# Mutations in a nanobody designed against a NusB/RsmB/TIM44 domain-containing protein

The target is a NusB/RsmB/TIM44 domain-containing protein from Erysipelotrichia.

Target sequence: MSTNNTRNQNQILAMSCIYDYLTRVEMGEDIDVKALLERVCDAPFADIDTFVSEVFIKVVRNHEEIVAMLQANMNKWKFSRLNRIAQSILLLSVAHYRYVGEVDRSAVIDIAVRMAKRYLDNADYKFINAVLDNTL

Starting nanobody (VHH), numbered sequentially along the chain: QVQLQESGGGLVQAGGSLRLSCAGSGRTLSNVIIAWFRQAPGKEREFVSSIFVIVGIPVYRDSVKGRFTIARDNAANAVYLQMNSLKPEDTAVYYCAAEFNITGGYYWGQGTQVTVSS

Computed backbone of the complex, before any changes:
């Protein structure tokens, strides 16, 4: 498997962890960060790629702050009304750029747009791009 | 646009099994998250399970983990929920929903009744 495929897989895993987390928050279930990571990544915590665990932990720890940053840059829409995939992509992107760091702004936006094109409706990537362009 | 149709519901004794199907038309399900929800009489609709279809990563609510299995069949453009060790508490209308519309929420199926007798 190429290095690019491994990087793409880690982005998908991070998004999936965030999605699972948001689902549990909505259900009012307790969040066990280690167990969630192990379940989604299907691996012991020690074997999980550090990018995945770090960015996910940053989302959990900074959830409200990240939502506030995004909400400030969303015209006519509430973050809470977005579908959960879109919420996950946006939270991942902000956590990646602002809290993990060591990545170009344009690279984070490109990653988010590629995910949006693959996992959301055709035109929805434009919304993701606009929000992140203003937020990051 | 996707249209979703559930099937496979019915009446079953406690401890029995059912397999629900969520078939999509109008769009391929391979690039979406499909979720199952259920609603018992007098209760709010609750999440049961989901699968990120393209990668095959499932999510389960804790009360069904180990008993229910969600899986995809891309050839049939469908997602299945295998429900084992059914309990009376699992009695509900089960809905599938597609999660890919950033501005409109879910596309919902019509629901299928599952009734588990003691």
């Amino acid at each position: 498997m190429s290095t690019n495929n491994t990087r793409n897989q880690n982005q998908i895993l991070a998004m999936s962890c965030i999605y699972d987390y948001l689902t549990r928050v909505e259900m009012g279930e307790d969040i066990d960060v280690k167990a969630l990571l192990e379940r989604v990544c299907d691996a012991p915590f020690a074997d999980i790629d550090t990018f995945v665990s770090e960015v996910f932990i940053k989302v959990v720890r900074n959830h409200e702050e990240i939502v506030a940053m995004l909400q400030a840059n969303m015209n006519k829409w509430k973050f809470s009304r977005l579908n959960r995939i879109a919420q996950s992509i946006l939270l991942l992107s902000v956590a990646h750029y602002r809290y993990v760091g060591e990545v170009d702004r344009s690279a984070v936006i490109d990653i988010a747009v590629r995910m949006a094109k693959r996992y959301l409706d055709n035109a929805d990537y434009k919304f993701i791009n606009a929000v992140l362009d203003n937020t990051l | 646009q996707v249209q979703l149709q559930e099937s496979g519901g019915g009446l079953v004794q406690a401890g029995g099994s059912l397999r629900l199907s969520c078939a999509g038309s109008g769009r391929t399900l391979s690039n979406v998250i499909i979720a199952w929800f259920r609603q018992a009489p007098g209760k709010e609709r609750e999440f049961v399970s989901s699968i990120f279809v393209i990668v095959g990563i499932p999510v389960y609510r804790d009360s069904v983990k180990g008993r229910f299995t969600i899986a995809r069949d891309n050839a049939a453009n469908a997602v299945y929920l295998q429900m084992n060790s059914l309990k009376p508490e699992d009695t509900a209308v089960y809905y599938c929903a597609a999660e890919f519309n950033i501005t409109g929420g879910y596309y919902w199926g019509q629901g299928t009744q599952v009734t588990v007798s003691s």

No binder described here has been made or tested, and all structures and outcomes are computed predictions.

## Trial 1: F52P/I102P/Y107V

With F52P/I102P/Y107V, predicted affinity falls below that of the starting design. Originally, binder F52 in CDR2 packs against target M15 and Y119. In CDR3, I102 packs against target A86, D124, F127 and I128, with a backbone hydrogen bond to D124, while Y107 has no steady contact. The mutant cannot be placed confidently on the target. Proline restricts the backbone and lacks an amide hydrogen, so it could disturb either loop, but no single mutation can be blamed.

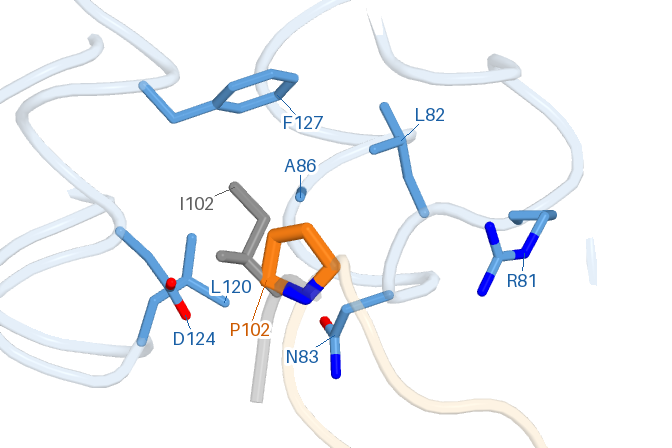
Binder I102P near target N83, A86, D124 and F127, with the old side chain in gray, the new one in orange and target residues in blue. The close-ups each come from a single predicted structure, whose polar contacts are dashed; some don't hold up in repeat predictions, and the text doesn't count them.

## Trial 2: S50F/I57Y/T103V

S50F/I57Y/T103V is expected to weaken the complex. Before mutation, binder S50 in CDR2 grazes target Y19, I57 grazes target L13, S16 and V40, and T103 in CDR3 rests on target W77. No reliable binding arrangement emerges afterward. Two added aromatic rings may crowd this helical surface, although their effect cannot be separated from that of T103V.

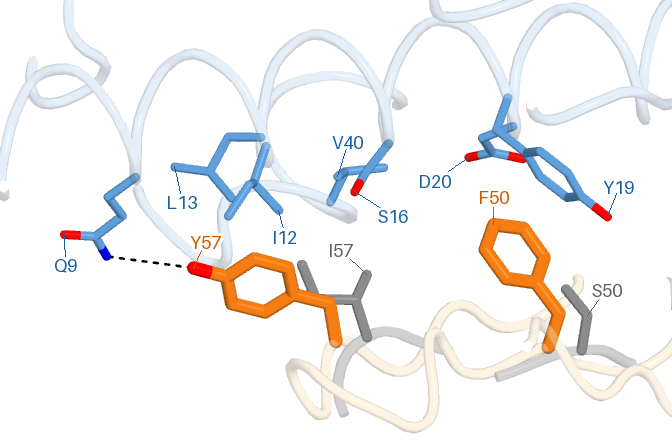
Binder I57Y and S50F near target L13, S16, Y19 and V40.

## Trial 3: F52Y

The interface with F52Y is predicted to be worse than that of the running best, still the starting design. Binder F52 packs against target M15 and Y119, whereas the tyrosine variant has no dependable placement. The only addition is a hydroxyl, which may lack room or a hydrogen-bond partner in this largely nonpolar site.

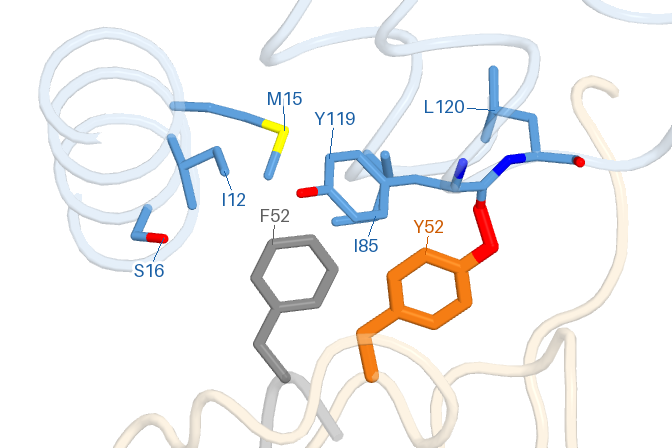
Binder F52Y near target M15, I85 and Y119.

## Trial 4: I33S

When I33S is introduced, the modelled complex is weaker. Binder I33 in CDR1 lies against target Y19 and I85, and with serine the binding geometry becomes uncertain. A small polar side chain probably cannot replace the hydrophobic cover that isoleucine gives these two residues.

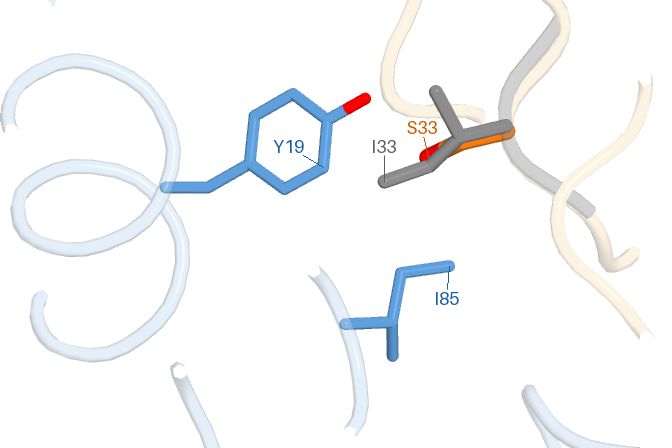
Binder I33S beside target Y19 and I85.

## Trial 5: E99I

Applied to the running best, E99I is predicted to disfavor binding. Binder E99 in CDR3 makes only glancing contact with target Y19, N83, R84 and I85, yet the isoleucine variant cannot be positioned with confidence. Such light contacts explain little, though a branched, nonpolar side chain may be a poor neighbor for the polar groups around target N83 and R84.

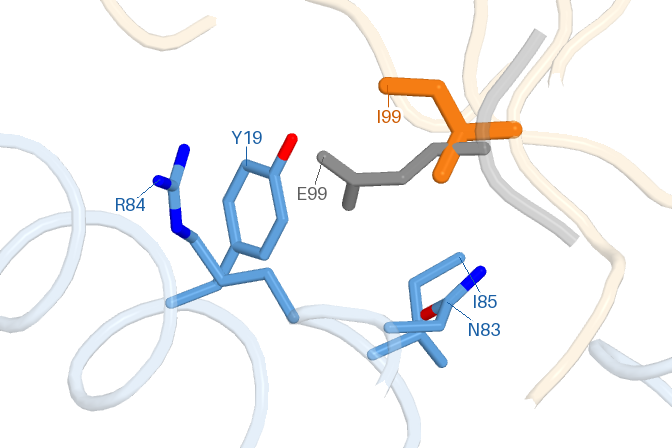
Binder E99I near target Y19, N83, R84 and I85.

## Trial 6: N101Y

The computed binding outcome for N101Y, compared with the running best, is about even. Binder position 101 in CDR3 hydrogen-bonds to target N83 through its backbone with either residue. The ring gains no contact, which suggests that the side chain contributes little here. The starting design is retained.

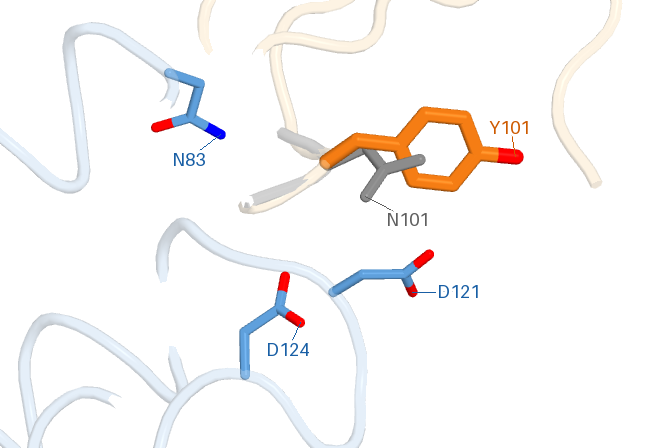
Binder N101Y near target N83, D121 and D124.

## Trial 7: N101G

With N101G, predicted affinity improves greatly. The backbone hydrogen bond to target N83 persists, and neighboring binder I102 loses its packing against target A86, so the contacts do not account for the gain. Glycine may let CDR3 adopt a backbone shape that is less accessible to both asparagine and tyrosine. N101G is carried forward as the running best.

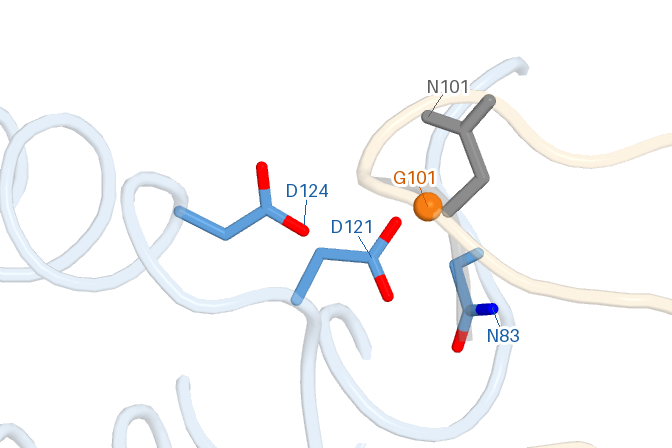
Binder N101G near target N83, D121 and D124.

## Trial 8: E99N/I102M/T103S

E99N/I102M/T103S is expected to strengthen the complex. In the running best, binder E99 packs against target N83 and hydrogen-bonds to the backbone of target R84, whereas N99 hydrogen-bonds to N83. Binder M102 keeps the isoleucine's packing on target D124 and F127 and its backbone-to-backbone bond with N83. It loses the backbone bond to D124 but adds packing on target W77 and A86. Binder S103 only brushes W77, on which threonine packed, and target residues 81 to 83. Elsewhere, binder N31 gains a hydrogen bond to the backbone of target R118.

Flexible methionine may fill the site between the target's aromatic rings more fully, but credit cannot be divided among the mutations. All three are carried forward.

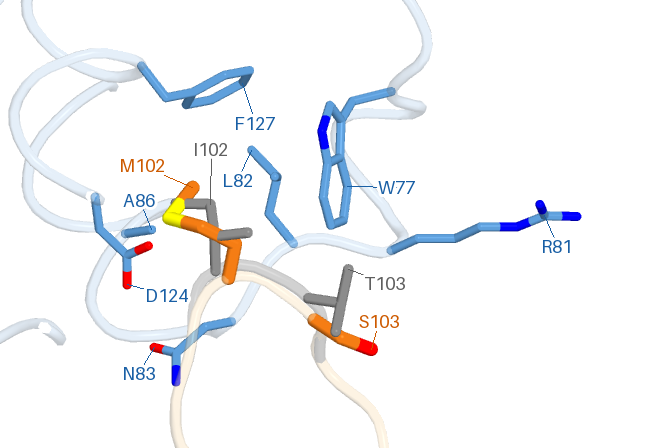
Binder I102M and T103S near target W77, N83, A86, D124 and F127.

## Trial 9: V59I

The interface with V59I is predicted to be poorer than that of the running best. Both residues at this CDR2 position pack against target Y19, D20 and T23, so the contacts offer no clear reason. Valine may already fill the space against this helix. V59 stays.

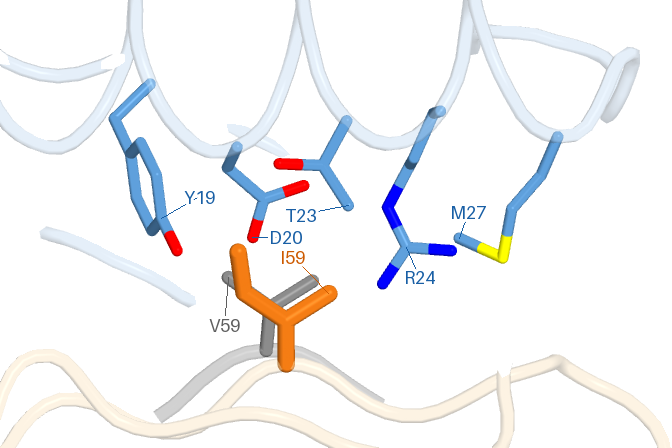
Binder V59I beside target Y19, D20 and T23.

## Trial 10: G104P

When G104P is introduced, the modelled complex is much weaker. Binder G104 in CDR3 forms a backbone-to-backbone hydrogen bond with target R81, while proline merely packs against it. The backbone bond between binder M102 and target N83 also disappears, as does packing of binder R61 and D62 on target M27 and E29, respectively.

New packing of binder N31, I33 and M102 on target L120, R84 and L82, respectively, does not compensate. The rigid proline, unable to donate a hydrogen bond, probably disrupts the pairing of CDR3 with the target backbone.

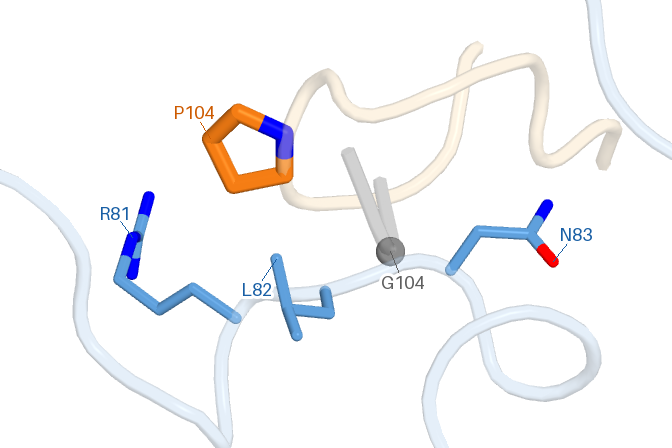
Binder G104P beside target R81, L82 and N83.

## Trial 11: S103G

Applied to the running best, S103G is computed to disfavor binding. Either residue only skims target W77, R81, L82 and N83, but adjacent binder M102 trades its packing on target A86 for L82. A glycine here may leave CDR3 too flexible, although the contacts alone do not settle the cause.

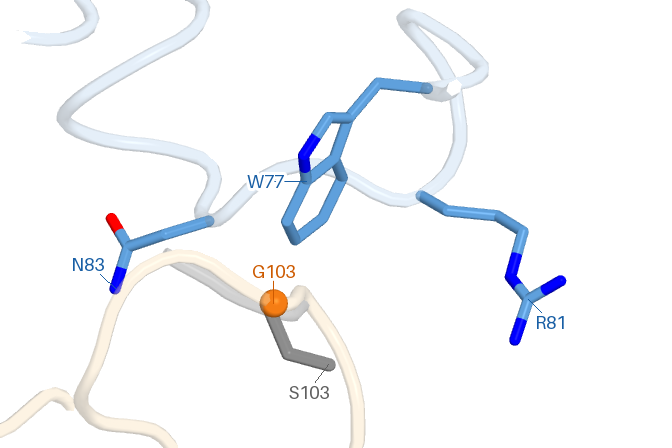
Binder S103G near target W77, R81 and N83.

## Trial 12: N31S

The predicted binding outcome for N31S, relative to the running best, is a large loss. Binder N31 in CDR1 hydrogen-bonds to the backbone of target R118 and packs against target Y119. Serine loses the bond and makes only faint contact with Y119. It is polar too, but probably too short to reach the same backbone partner.

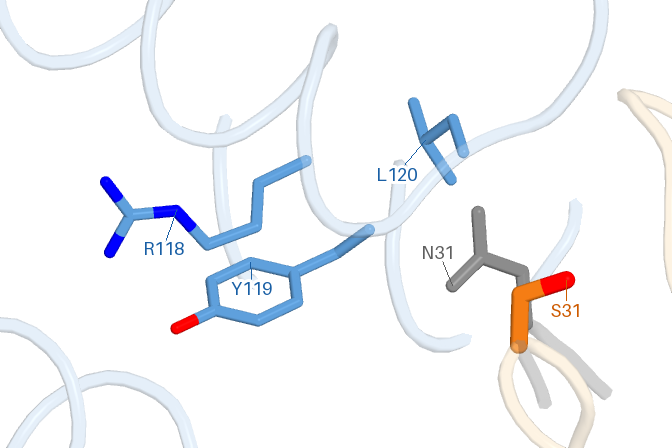
Binder N31S near target R118, Y119 and L120.

## Trial 13: N31I/F52I/N99Q

With N31I/F52I/N99Q, predicted affinity worsens. Binder I31 keeps neither of the asparagine's contacts with target R118 and Y119. At binder position 52, packing shifts from target I85 and Y119 to Y19 and I85, and binder Q99 packs against target N83 in place of a hydrogen bond.

Binder V32 gains packing on target I85 and Y119, and M102 moves from target A86 to L82, while the salt bridge between binder R27 and target D121 is lost. Extra packing appears not to repay the lost polar interactions, though the individual effects remain unresolved.

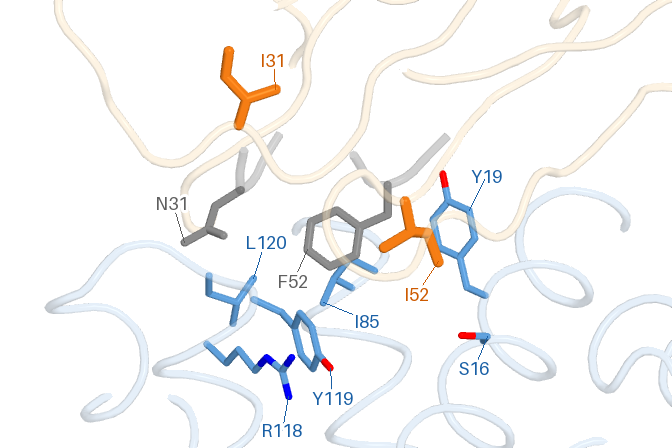
Binder F52I and N31I near target Y19, I85, R118 and Y119.

## Trial 14: N31W

N31W is expected to weaken the complex considerably. Tryptophan packs against target R118 but gives up the hydrogen bond to its backbone and the packing on target Y119. Serine, isoleucine and tryptophan all lose this bond, which suggests that binder position 31 depends on the reach and geometry of asparagine's amide.

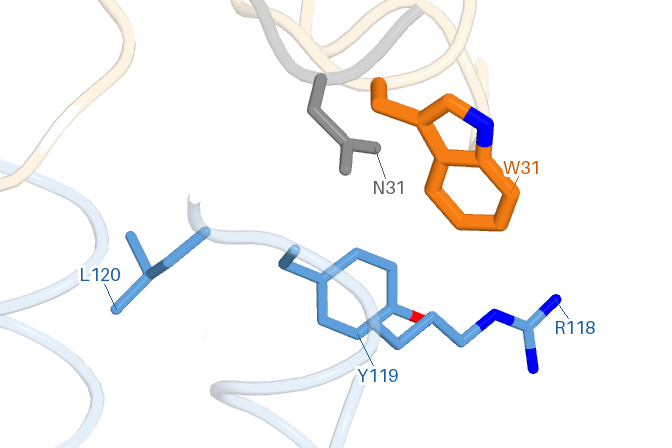
Binder N31W near target R118, Y119 and L120.

## Trial 15: M102Y

The interface with M102Y is predicted to be far worse than that of the running best. Binder M102 packs against target W77, A86, D124 and F127 and pairs its backbone with that of N83. With tyrosine, no trustworthy model of the complex is obtained. A site that accommodates isoleucine and methionine may be too confined for a rigid ring bearing a hydroxyl.

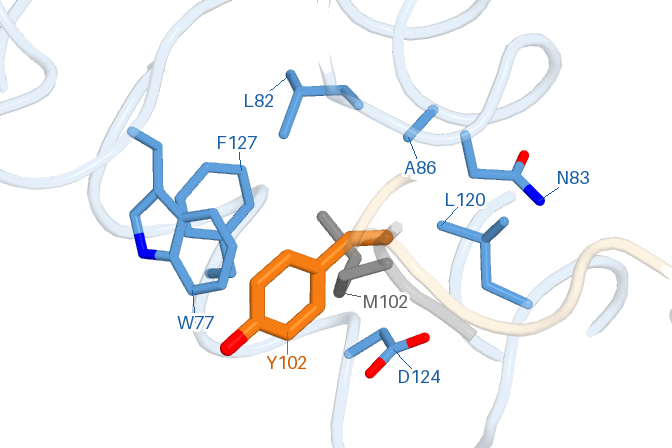
Binder M102Y near target W77, N83, A86, D124 and F127.

## Trial 16: G105D

When G105D is introduced, the modelled complex is tighter. Binder G105 in CDR3 has no steady target contact, and aspartate lightly touches target R81. No salt bridge is seen, so the explanation is tentative: the negative charge may attract the arginine from a distance, or replacing glycine may steady the loop. G105D joins the running best.

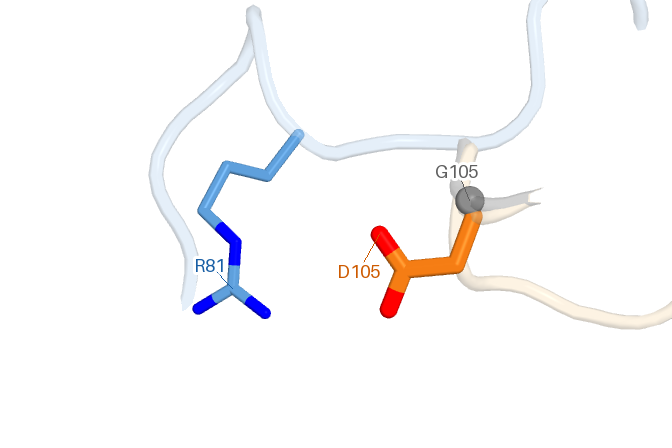
Binder G105D near target R81.

## Trial 17: V32S

Applied to the running best, V32S is predicted to disfavor binding. Neither residue at this CDR1 position contacts the target consistently, but neighboring binder N31 loses its packing on target Y119. Valine may therefore act indirectly, by supporting the loop shape that presents N31.

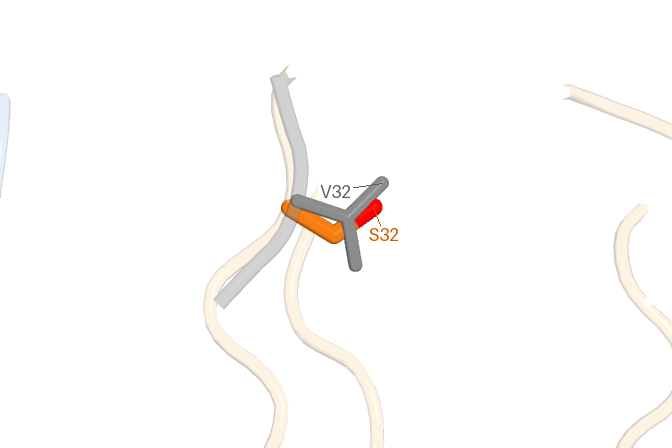
Binder V32S, with no target residue close enough to be drawn.

## Trial 18: I54K/V55L/G104P

The computed binding outcome for I54K/V55L/G104P, compared with the running best, is a large loss. In CDR2, binder K54 packs on target Y119 as isoleucine did, while L55 keeps the valine's contact with Y119 but loses target I12. Binder I57 shifts from target V40 to S16.

Binder P104 again replaces the backbone bond to target R81 with packing, and binder M102 loses its backbone pairing with target N83 while gaining a backbone bond to D124. G104P alone was strongly unfavorable in trial 10 and could explain this result, leaving the effects of the CDR2 mutations unknown.

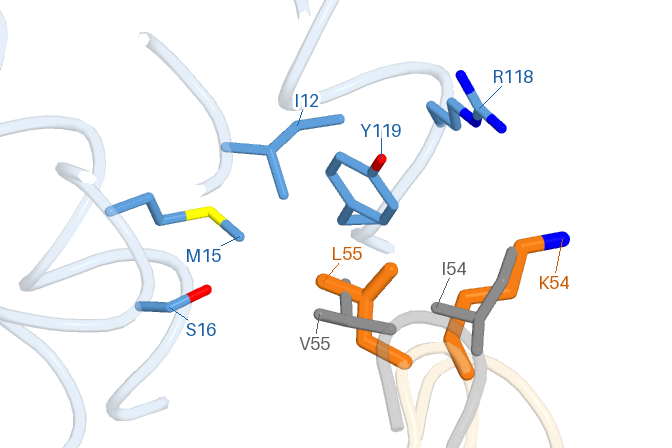
Binder V55L and I54K near target I12, R118 and Y119.

## Final design

The best design overall comes from trial 16 and carries E99N/N101G/I102M/T103S/G105D, all in CDR3. Its interface is modelled with confidence, and it is predicted to bind far better than the starting design.

Final sequence: QVQLQESGGGLVQAGGSLRLSCAGSGRTLSNVIIAWFRQAPGKEREFVSSIFVIVGIPVYRDSVKGRFTIARDNAANAVYLQMNSLKPEDTAVYYCAANFGMSGDYYWGQGTQVTVSS

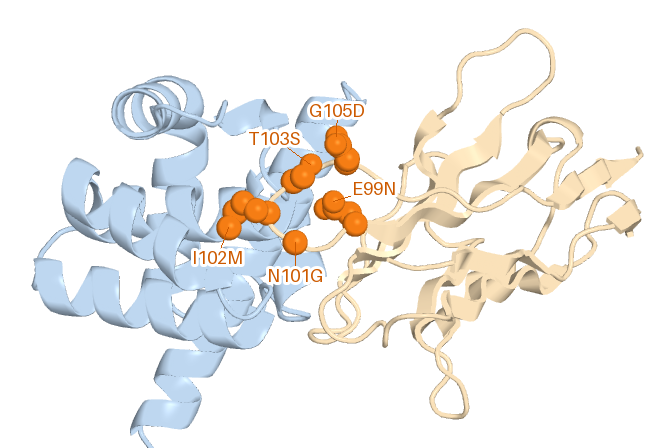
The whole final complex, with the target in pale blue, the binder in pale orange and side chains that differ from the start as orange spheres.

## What the predictions favor against this target

The predictions favor a CDR3 that follows the target backbone at R81 and N83, with binder G104 and M102 forming backbone hydrogen bonds. Glycine is preferred at binder position 101, serine over glycine at 103, and aspartate over glycine at 105, near target R81. Methionine at 102 packs among target W77, L82, D124 and F127, and asparagine at 99 bonds to N83, although these two were adopted only together with S103.

Across target M15, Y19, I85 and Y119, the models favor closely fitted hydrophobic side chains: binder I33, F52 and V59. Binder N31 supplies an amide for the target backbone at R118 and L120, apparently supported by V32. The final model also retains contacts never varied directly, including salt bridges from binder R27 to target D121 and from binder D62 to target R24, and framework F47 packing on target T23 and M27.

The changes predicted to cost most are proline at binder position 104, tyrosine at 102, and serine or tryptophan at 31. Tyrosine at 52, serine at 32 or 33, and isoleucine at 59 or 99 are also disfavored. Overall, the predictions favor preserving backbone hydrogen bonds and a close nonpolar fit over adding bulk.